# Reading the Interface: A Nanobody Against UPF0102 Protein BGP75_09550

Target, UPF0102 protein BGP75_09550: MSRQHGNAIEQQALDYLSRQGLKLVTRNFNTKMGEIDLIMQDGKTLVFVEVRYRKSPLFGNSAESVTWRKQKKLTLTAEFFLQRNSQMQNYPCRFDVIACSPGKNTADINWIKNAFQP

Starting binder, a nanobody, with each chain numbered sequentially from its first residue: EVQLVESGGGLVQPGGSLRLSCAASGRTFSTFSMGWFRQAPGQEREFVALILRPGNIKDYSDSAKGRFTISRDNAKNTVYLQMNSLKPEDTGVYFCAAVTLGPGPNRYWGQGTQVTVSS

A model of the two together, with the target as the first chain:
């Protein structure tokens, strides 16, 4: 996926989540351990979001599933975020996936809340 | 639950060194990423250093870089902060913090240990 295509898909995921009432905390949070695509706030809940693109929407199991290795990286990156941002220590946390697939003018979006447990 | 107990604080001259320890009990220590914070009178707690669960990823505040070293010993359930070249600006209460994303609170705090660097 090209940088321009990936940036557009991530922006569409952000726009979608914003329309659902979530507020952006930060995007593309990078550490030596990994990256979190979007960090959002859903009311009193801090949401760590992985954005994925799938060329075919036929089956979502592998597209929506996050491998154990990726889950470990995301969890450690989220812990890093919480250490650096102690003001959010009281927020419950969850990990979501936004699975994007080809659509008419914009990607079709499948939002998977609580995609995995840390 | 986890309980955190800091030790090793004290009075030290500028340029001196101290080693802080934070002993953890309760849950398995290896499930936590650990950090150190400090608070001067009338100030907010500020980040000093962190070490992630694997032990190979560390980060420091700008004021700590090059002078302080965070480390952990999973066999002793302890995290350390080696503080060298201490300055009066380092004076404050130093708190240990444990972070995990399992059930329960995301962060646990110790009670703190006083560090005083007198000029």
């Amino acid at each position: 996926m090209s940088r321009q295509h990936g940036n557009a898909i991530e922006q569409q995921a952000l726009d979608y989540l914003s329309r659902q009432g979530l507020k952006l905390v930060t995007r593309n949070f990078n550490t030596k351990m990994g990256e979190i695509d979007l960090i959002m706030q859903d009311g009193k809940t801090l949401v760590f979001v992985e954005v994925r693109y799938r060329k075919s929407p036929l089956f979502g199991n592998s597209a929506e599933s996050v491998t154990w290795r990726k889950q470990k990286k995301l969890t450690l990156t989220a812990e890093f975020f919480l250490q650096r941002n102690s003001q959010m220590q009281n927020y419950p946390c969850r990990f979501d996936v936004i699975a994007c697939s080809p659509g008419k003018n914009t990607a079709d979006i499948n939002w998977i809340k609580n995609a995995f447990q840390p | 639950e986890v309980q955190l107990v800091e030790s090793g604080g004290g009075l030290v001259q500028p340029g001196g060194s101290l080693r802080l320890s934070c002993a953890a009990s309760g849950r398995t220590f290896s499930t936590f990423s650990m950090g150190w914070f400090r608070q001067a009178p009338g100030q907010e707690r500020e980040f000093v250093a962190l070490i992630l669960r694997p032990g190979n990823i560390k980060d420091y505040s700008d004021s700590a870089k090059g002078r302080f070293t965070i480390s952990r010993d999973n066999a002793k359930n302890t995290v350390y902060l080696q503080m060298n070249s201490l300055k009066p600006e380092d004076t404050g209460v130093y708190f240990c913090a444990a972070v995990t994303l399992g059930p329960g609170p995301n962060r646990y705090w110790g009670q703190g240990t006083q560090v005083t660097v007198s000029s």

Every structure and binding effect described here comes from computation; none was measured in a laboratory.

## 1. M34I/G35A

The incumbent, here the starting design, carries M34 and G35 in CDR1. Each only grazes the target's Q83. Does the candidate with both substitutions gain or lose affinity relative to the incumbent?

It is predicted to lose affinity, so the incumbent stays. The model gives no reliable placement for I34 or A35, and such faint original contacts do not explain the loss. Because the two substitutions arrive together, neither can be singled out.

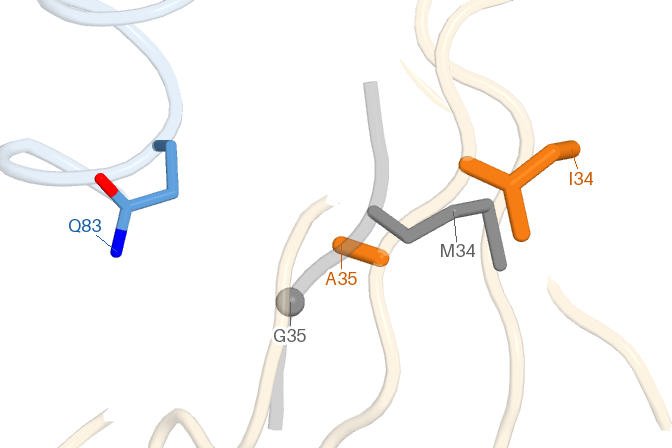
Close-up of M34I and G35A near the target's Q83, with old side chains in gray, new ones in orange and target residues in blue. Only one of the repeated predictions is pictured each time, with dashes for its possible hydrogen bonds; the text follows the consensus of the predictions, so the two can differ.

## 2. L52I

L52 sits in CDR2 and rests against the target's M33 and F80. Isoleucine is just as greasy and the same size, but branches differently. L52I: keep or toss, binding-wise?

Toss; binding is expected to worsen, and the incumbent is unchanged. The new side chain has no dependable modelled position. Since size and polarity barely change, the likely issue is side-chain shape.

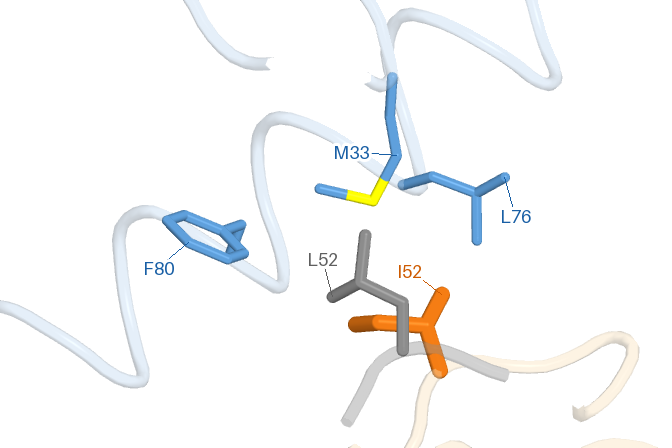
Close-up of L52I with the target's M33, L76 and F80.

## 3. N56M/V99G

N56, in CDR2, has no lasting contact with the target. V99, in CDR3, packs against the target's E79, L82 and Q83. In what direction, if any, would N56M/V99G move binding?

Downward, and by a large margin, according to the prediction. The incumbent stays. Neither new residue is placed with confidence. Glycine has no side chain with which to replace valine's packing, which may account for much of the loss, but N56M comes along with it and the effects cannot be separated.

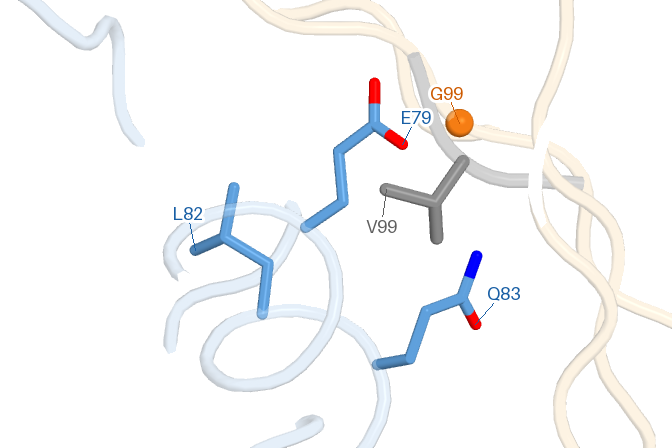
Close-up of V99G with the target's E79, L82 and Q83.

## 4. G102L

G102 lies in CDR3 and makes no steady contact with the target. Leucine offers a greasy side chain where there was none. Does this candidate gain or lose affinity?

Neither, by prediction: it comes out about level with the incumbent, which is kept. L102 only brushes the target's P118, and so slight a contact fits the lack of change.

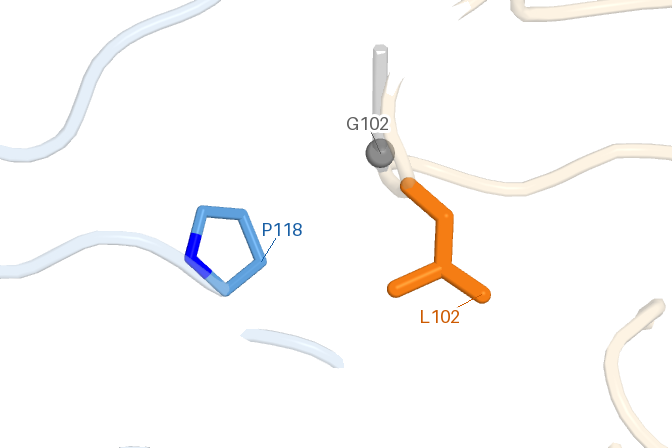
Close-up of G102L beside the target's P118.

## 5. L52I/P105L

L52 again covers the target's M33 and F80 from CDR2, while P105, in CDR3, has no steady target contact. L52I/P105L: keep or toss?

Toss; binding is predicted to worsen greatly. The incumbent remains. No trustworthy pose emerges for either new residue. L52I alone gave a smaller predicted loss, so P105L probably adds harm, though P105's lack of contacts does not show how.

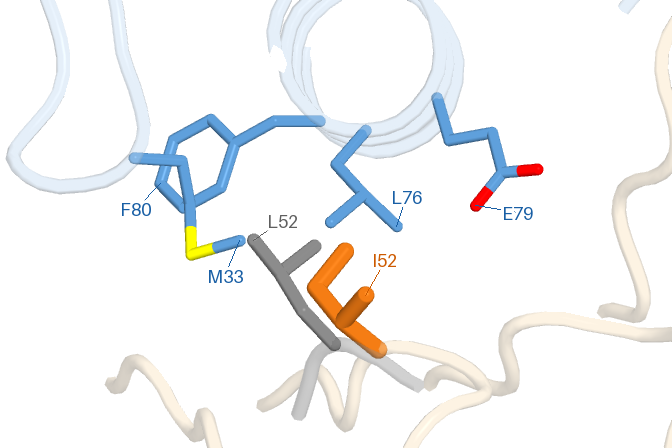
Close-up of L52I with the target's M33, L76, E79 and F80.

## 6. L52I/D59F

This candidate pairs L52I with a change at D59, also in CDR2. D59 packs against the target's F80 and forms a salt bridge with the target's R84. Which way, if any, would L52I/D59F shift binding?

Sharply downward, the model suggests, and the incumbent stands. The new side chains cannot be placed reliably. The drop exceeds that predicted for L52I alone, so D59F likely contributes: phenylalanine has no charge with which to answer R84.

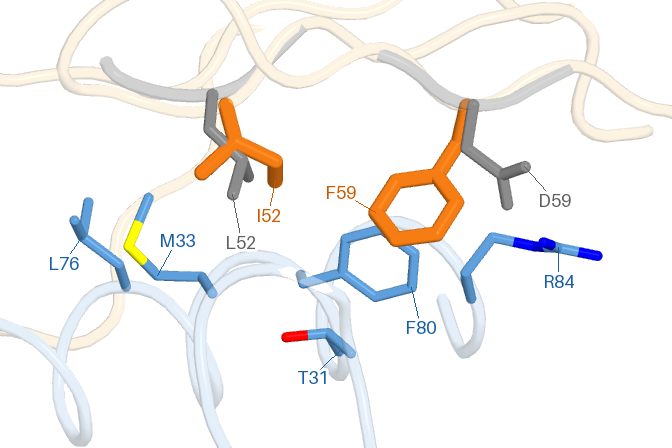
Close-up of L52I and D59F, laid onto the earlier design's pose, with the target's M33, L76, F80 and R84 among the residues drawn.

## 7. R107F

R107 is in CDR3. Its side chain hydrogen-bonds to the backbone of the target's L82 and to the target's Q83 and Q89, and it also packs against S86 and Q89. Phenylalanine gives up the charge and all those hydrogen bonds. Does the candidate gain or lose affinity?

It gains affinity, by a large predicted margin, and becomes the new incumbent. F107 packs against the target's L82, Q83, S86 and Q89. Nearby, M34 gains a backbone hydrogen bond to Q83 and the N106 side chain gains one to the backbone of Q89, while S33 loses its backbone bond to Q83 and V99 its packing on L82. A likely reason is that a broad, greasy aromatic ring suits this patch better than a charged chain.

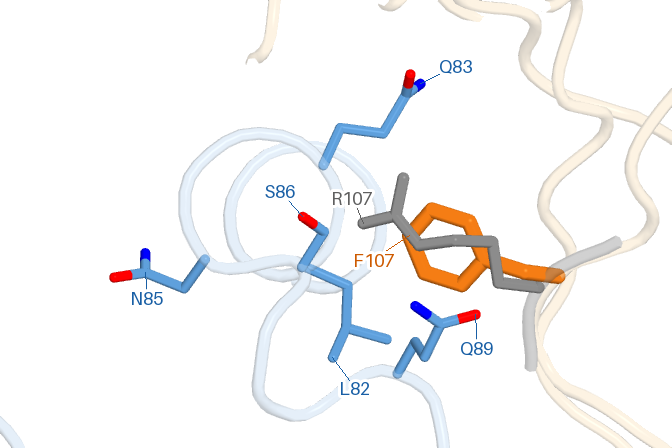
Close-up of R107F with the target's L82, Q83, N85, S86 and Q89.

## 8. G35I/R53K

Starting now from the F107 design, G35 in CDR1 barely meets the target's Q83. R53 in CDR2 packs against the target's L76 and forms a salt bridge with the target's E79. G35I/R53K: keep or toss?

Toss; a large loss of binding is predicted, and the F107 design remains the incumbent. Neither new residue settles into a dependable pose. Lysine keeps arginine's positive charge, so lost charge is not the explanation. The added bulk of I35 may matter, but the pair leaves the cause open.

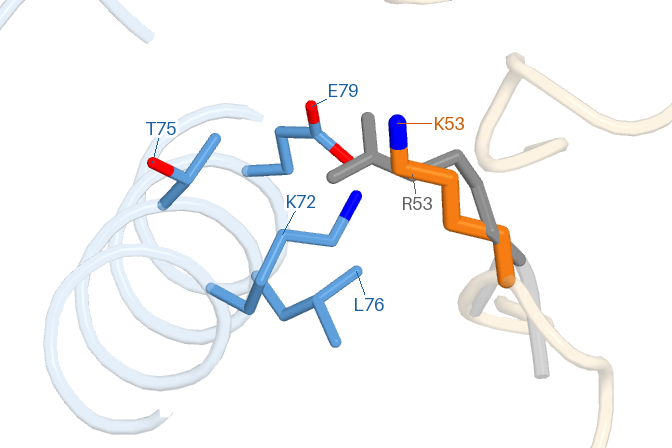
Close-up of R53K, laid onto the earlier design's pose, with the target's K72, T75, L76 and E79.

## 9. G102L/P103G

G102 returns, this time beside F107 and with a faint touch on the target's P118. Its CDR3 neighbor P103 has no steady target contact. In what direction would G102L/P103G move binding?

Upward, the prediction says, by a clear but not dramatic step. Both substitutions are carried forward in the new incumbent. L102 now packs properly against P118, while L101 gives up its own packing there; G103 still makes no steady contact. Leucine's greasy surface plausibly suits P118. Yet G102L made no difference in the starting design, so the gain may depend on P103G, on F107 or on both.

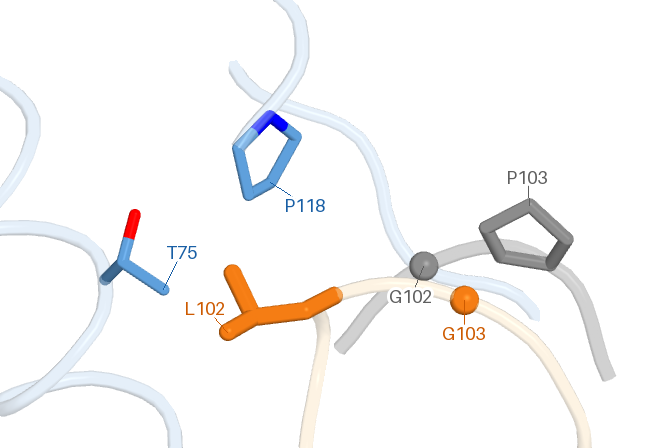
Close-up of G102L and P103G with the target's T75 and P118.

## 10. L50Q

L50, in CDR2, packs against the target's F80, Q83 and R84. Glutamine is similar in length but polar. Does the candidate gain or lose affinity against the incumbent?

Neither gain nor loss is predicted, and the incumbent is retained. The Q50 side chain hydrogen-bonds to the backbone of the target's F80 and to Q83, while still packing on both residues. Y60 also gains a backbone hydrogen bond to R84, but L52 loses its packing on L76 and I57 its packing on K32. The new polar contacts probably offset the lost greasy ones.

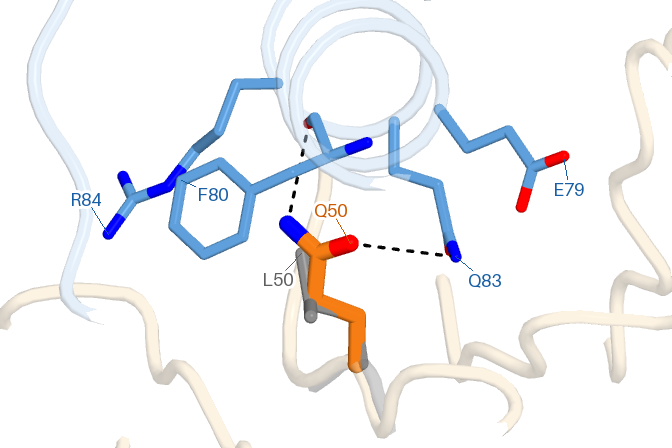
Close-up of L50Q with the target's E79, F80, Q83 and R84.

## 11. D59V

D59 in CDR2 still packs on the target's F80 and holds its salt bridge to R84. Here it changes alone, to a greasy residue with no charge. D59V: keep or toss?

Toss; binding is predicted to fall steeply, and the incumbent stays. V59 has no reliable modelled pose. With nothing else altered, the loss belongs to this position, and the missing negative charge opposite R84 is the likely reason.

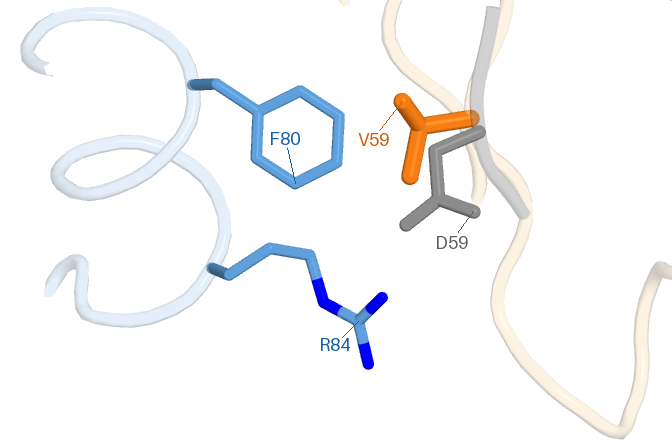
Close-up of D59V, laid onto the earlier design's pose, with the target's F80 and R84.

## 12. S33R

S33, in CDR1, is a small residue that hydrogen-bonds to the target's E79. Arginine is far larger and carries a positive charge that could, in principle, attract E79. In what direction would S33R move binding?

Strongly downward, by prediction, so the incumbent is unchanged. R33 cannot be placed with confidence. Opposite charges evidently do not rescue the candidate in the model; the side chain may simply be too large for this spot.

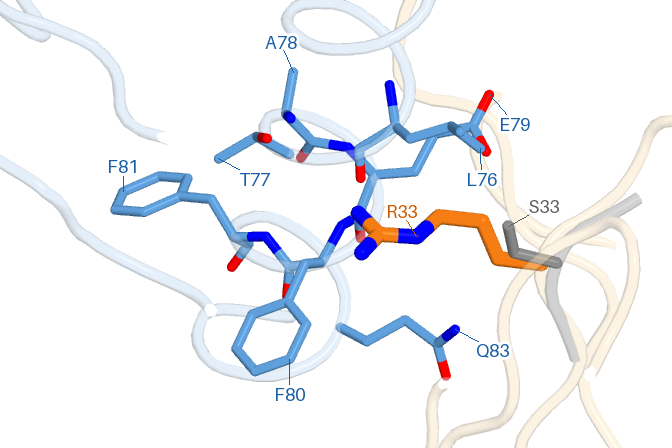
Close-up of S33R, laid onto the earlier design's pose, with the target's L76, E79, F80 and Q83 among the residues drawn.

## 13. S33Y

The same S33, with its hydrogen bond to the target's E79, now becomes tyrosine, which keeps a hydroxyl group but adds an aromatic ring. Does this candidate gain or lose affinity?

It is predicted to lose a great deal, and the incumbent holds. Y33 also lacks a dependable pose. Keeping a hydroxyl is not enough, which again fits a position that favors a small side chain.

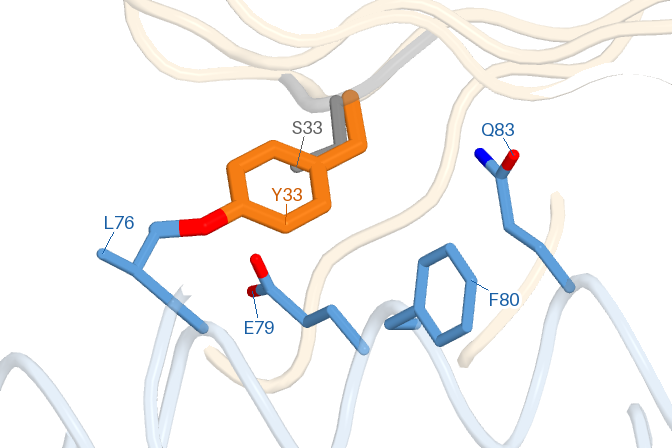
Close-up of S33Y with the target's L76, E79, F80 and Q83.

## 14. L102P

L102, in CDR3, packs against the target's P118. Proline is also nonpolar, but smaller and more rigid. L102P: keep or toss?

Toss; binding is expected to weaken, and L102 stays in the incumbent. P102 still packs against P118, so the listed contact does not explain the loss.

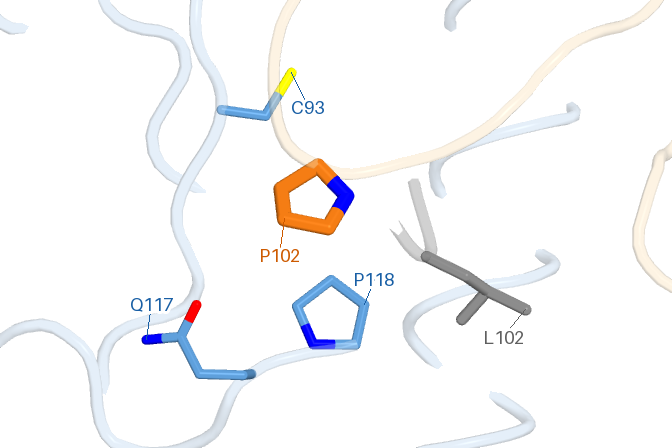
Close-up of L102P, with the old binder laid onto the new pose, and the target's C93, Q117 and P118.

## 15. I57T/D59G

Both residues are in CDR2. I57 packs against the target's K32 and M33; D59 packs against F80 and pairs with R84. Which way would I57T/D59G move binding?

Far downward, the model predicts, leaving the incumbent in place. Neither new residue has a trustworthy position. Glycine removes the charge facing R84, a likely cause given the loss seen with D59V, though this pair alone cannot prove it.

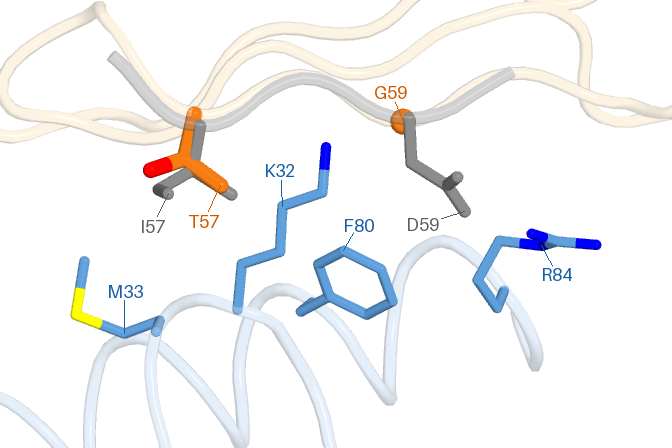
Close-up of I57T and D59G, laid onto the earlier design's pose, with the target's K32, M33, F80 and R84.

## 16. I57T

Now I57 changes by itself, putting its packing on the target's K32 and M33 at stake. Threonine is smaller and more polar. Does the candidate gain or lose affinity?

Neither, by prediction; it matches the incumbent, which is kept. T57 only skims M33, and P54 loses its packing on the target's L76. Position 57 therefore seems tolerant, which points to D59G as the main source of the preceding candidate's loss.

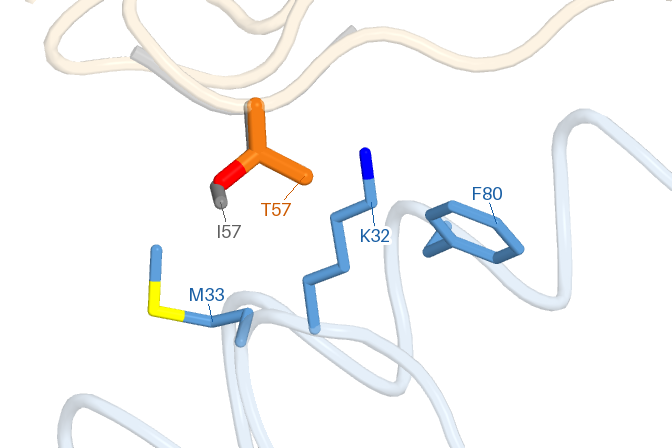
Close-up of I57T with the target's K32, M33 and F80.

## 17. L52F

L52, in CDR2, packs against the target's M33, L76 and F80. Phenylalanine stays greasy but is bulkier and aromatic. L52F: keep or toss?

Toss; a large drop in binding is predicted, and the incumbent stays. F52 finds no reliable pose. Greasiness alone is evidently insufficient here, and the extra bulk is a plausible problem.

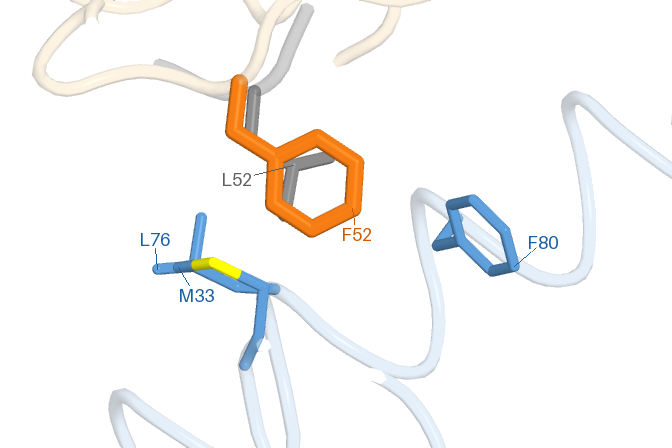
Close-up of L52F with the target's M33, L76 and F80.

## The overall best

The best candidate carries G102L/P103G/R107F and is predicted to bind far better than the starting design: EVQLVESGGGLVQPGGSLRLSCAASGRTFSTFSMGWFRQAPGQEREFVALILRPGNIKDYSDSAKGRFTISRDNAKNTVYLQMNSLKPEDTGVYFCAAVTLLGGPNFYWGQGTQVTVSS

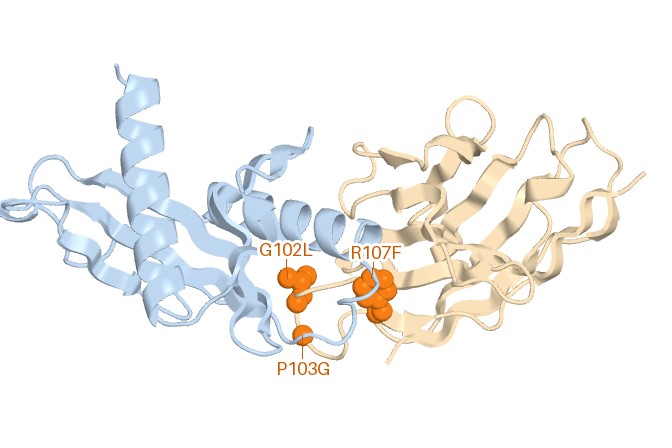
The whole final complex, with the target in pale blue, the binder in pale orange and the side chains that differ from the start as orange spheres.

## What this target wants from a binder

The predictions favor a greasy aromatic residue at binder position 107, over the target's L82, Q83, S86 and Q89. This is the clearest single gain.

They also favor keeping D59, whose negative charge faces the target's R84. Every candidate that lost it fared far worse, and D59V shows this in isolation. Position 33 should stay small beside the target's E79, since both arginine and tyrosine were costly. Position 52 wants leucine itself against M33, L76 and F80; isoleucine and phenylalanine both fell short.

Leucine at 102 is a good partner for the target's P118 in the final design, though its benefit came with P103G and cannot be credited to it alone. Proline there was worse.

Positions 50 and 57 look more forgiving: glutamine and threonine, respectively, were predicted to change little. V99 and R53 make contacts worth preserving, but their substitutions were tried only in pairs, so their importance remains uncertain. The same caution applies to M34, G35 and P105, where changes accompanied losses that the contacts do not explain.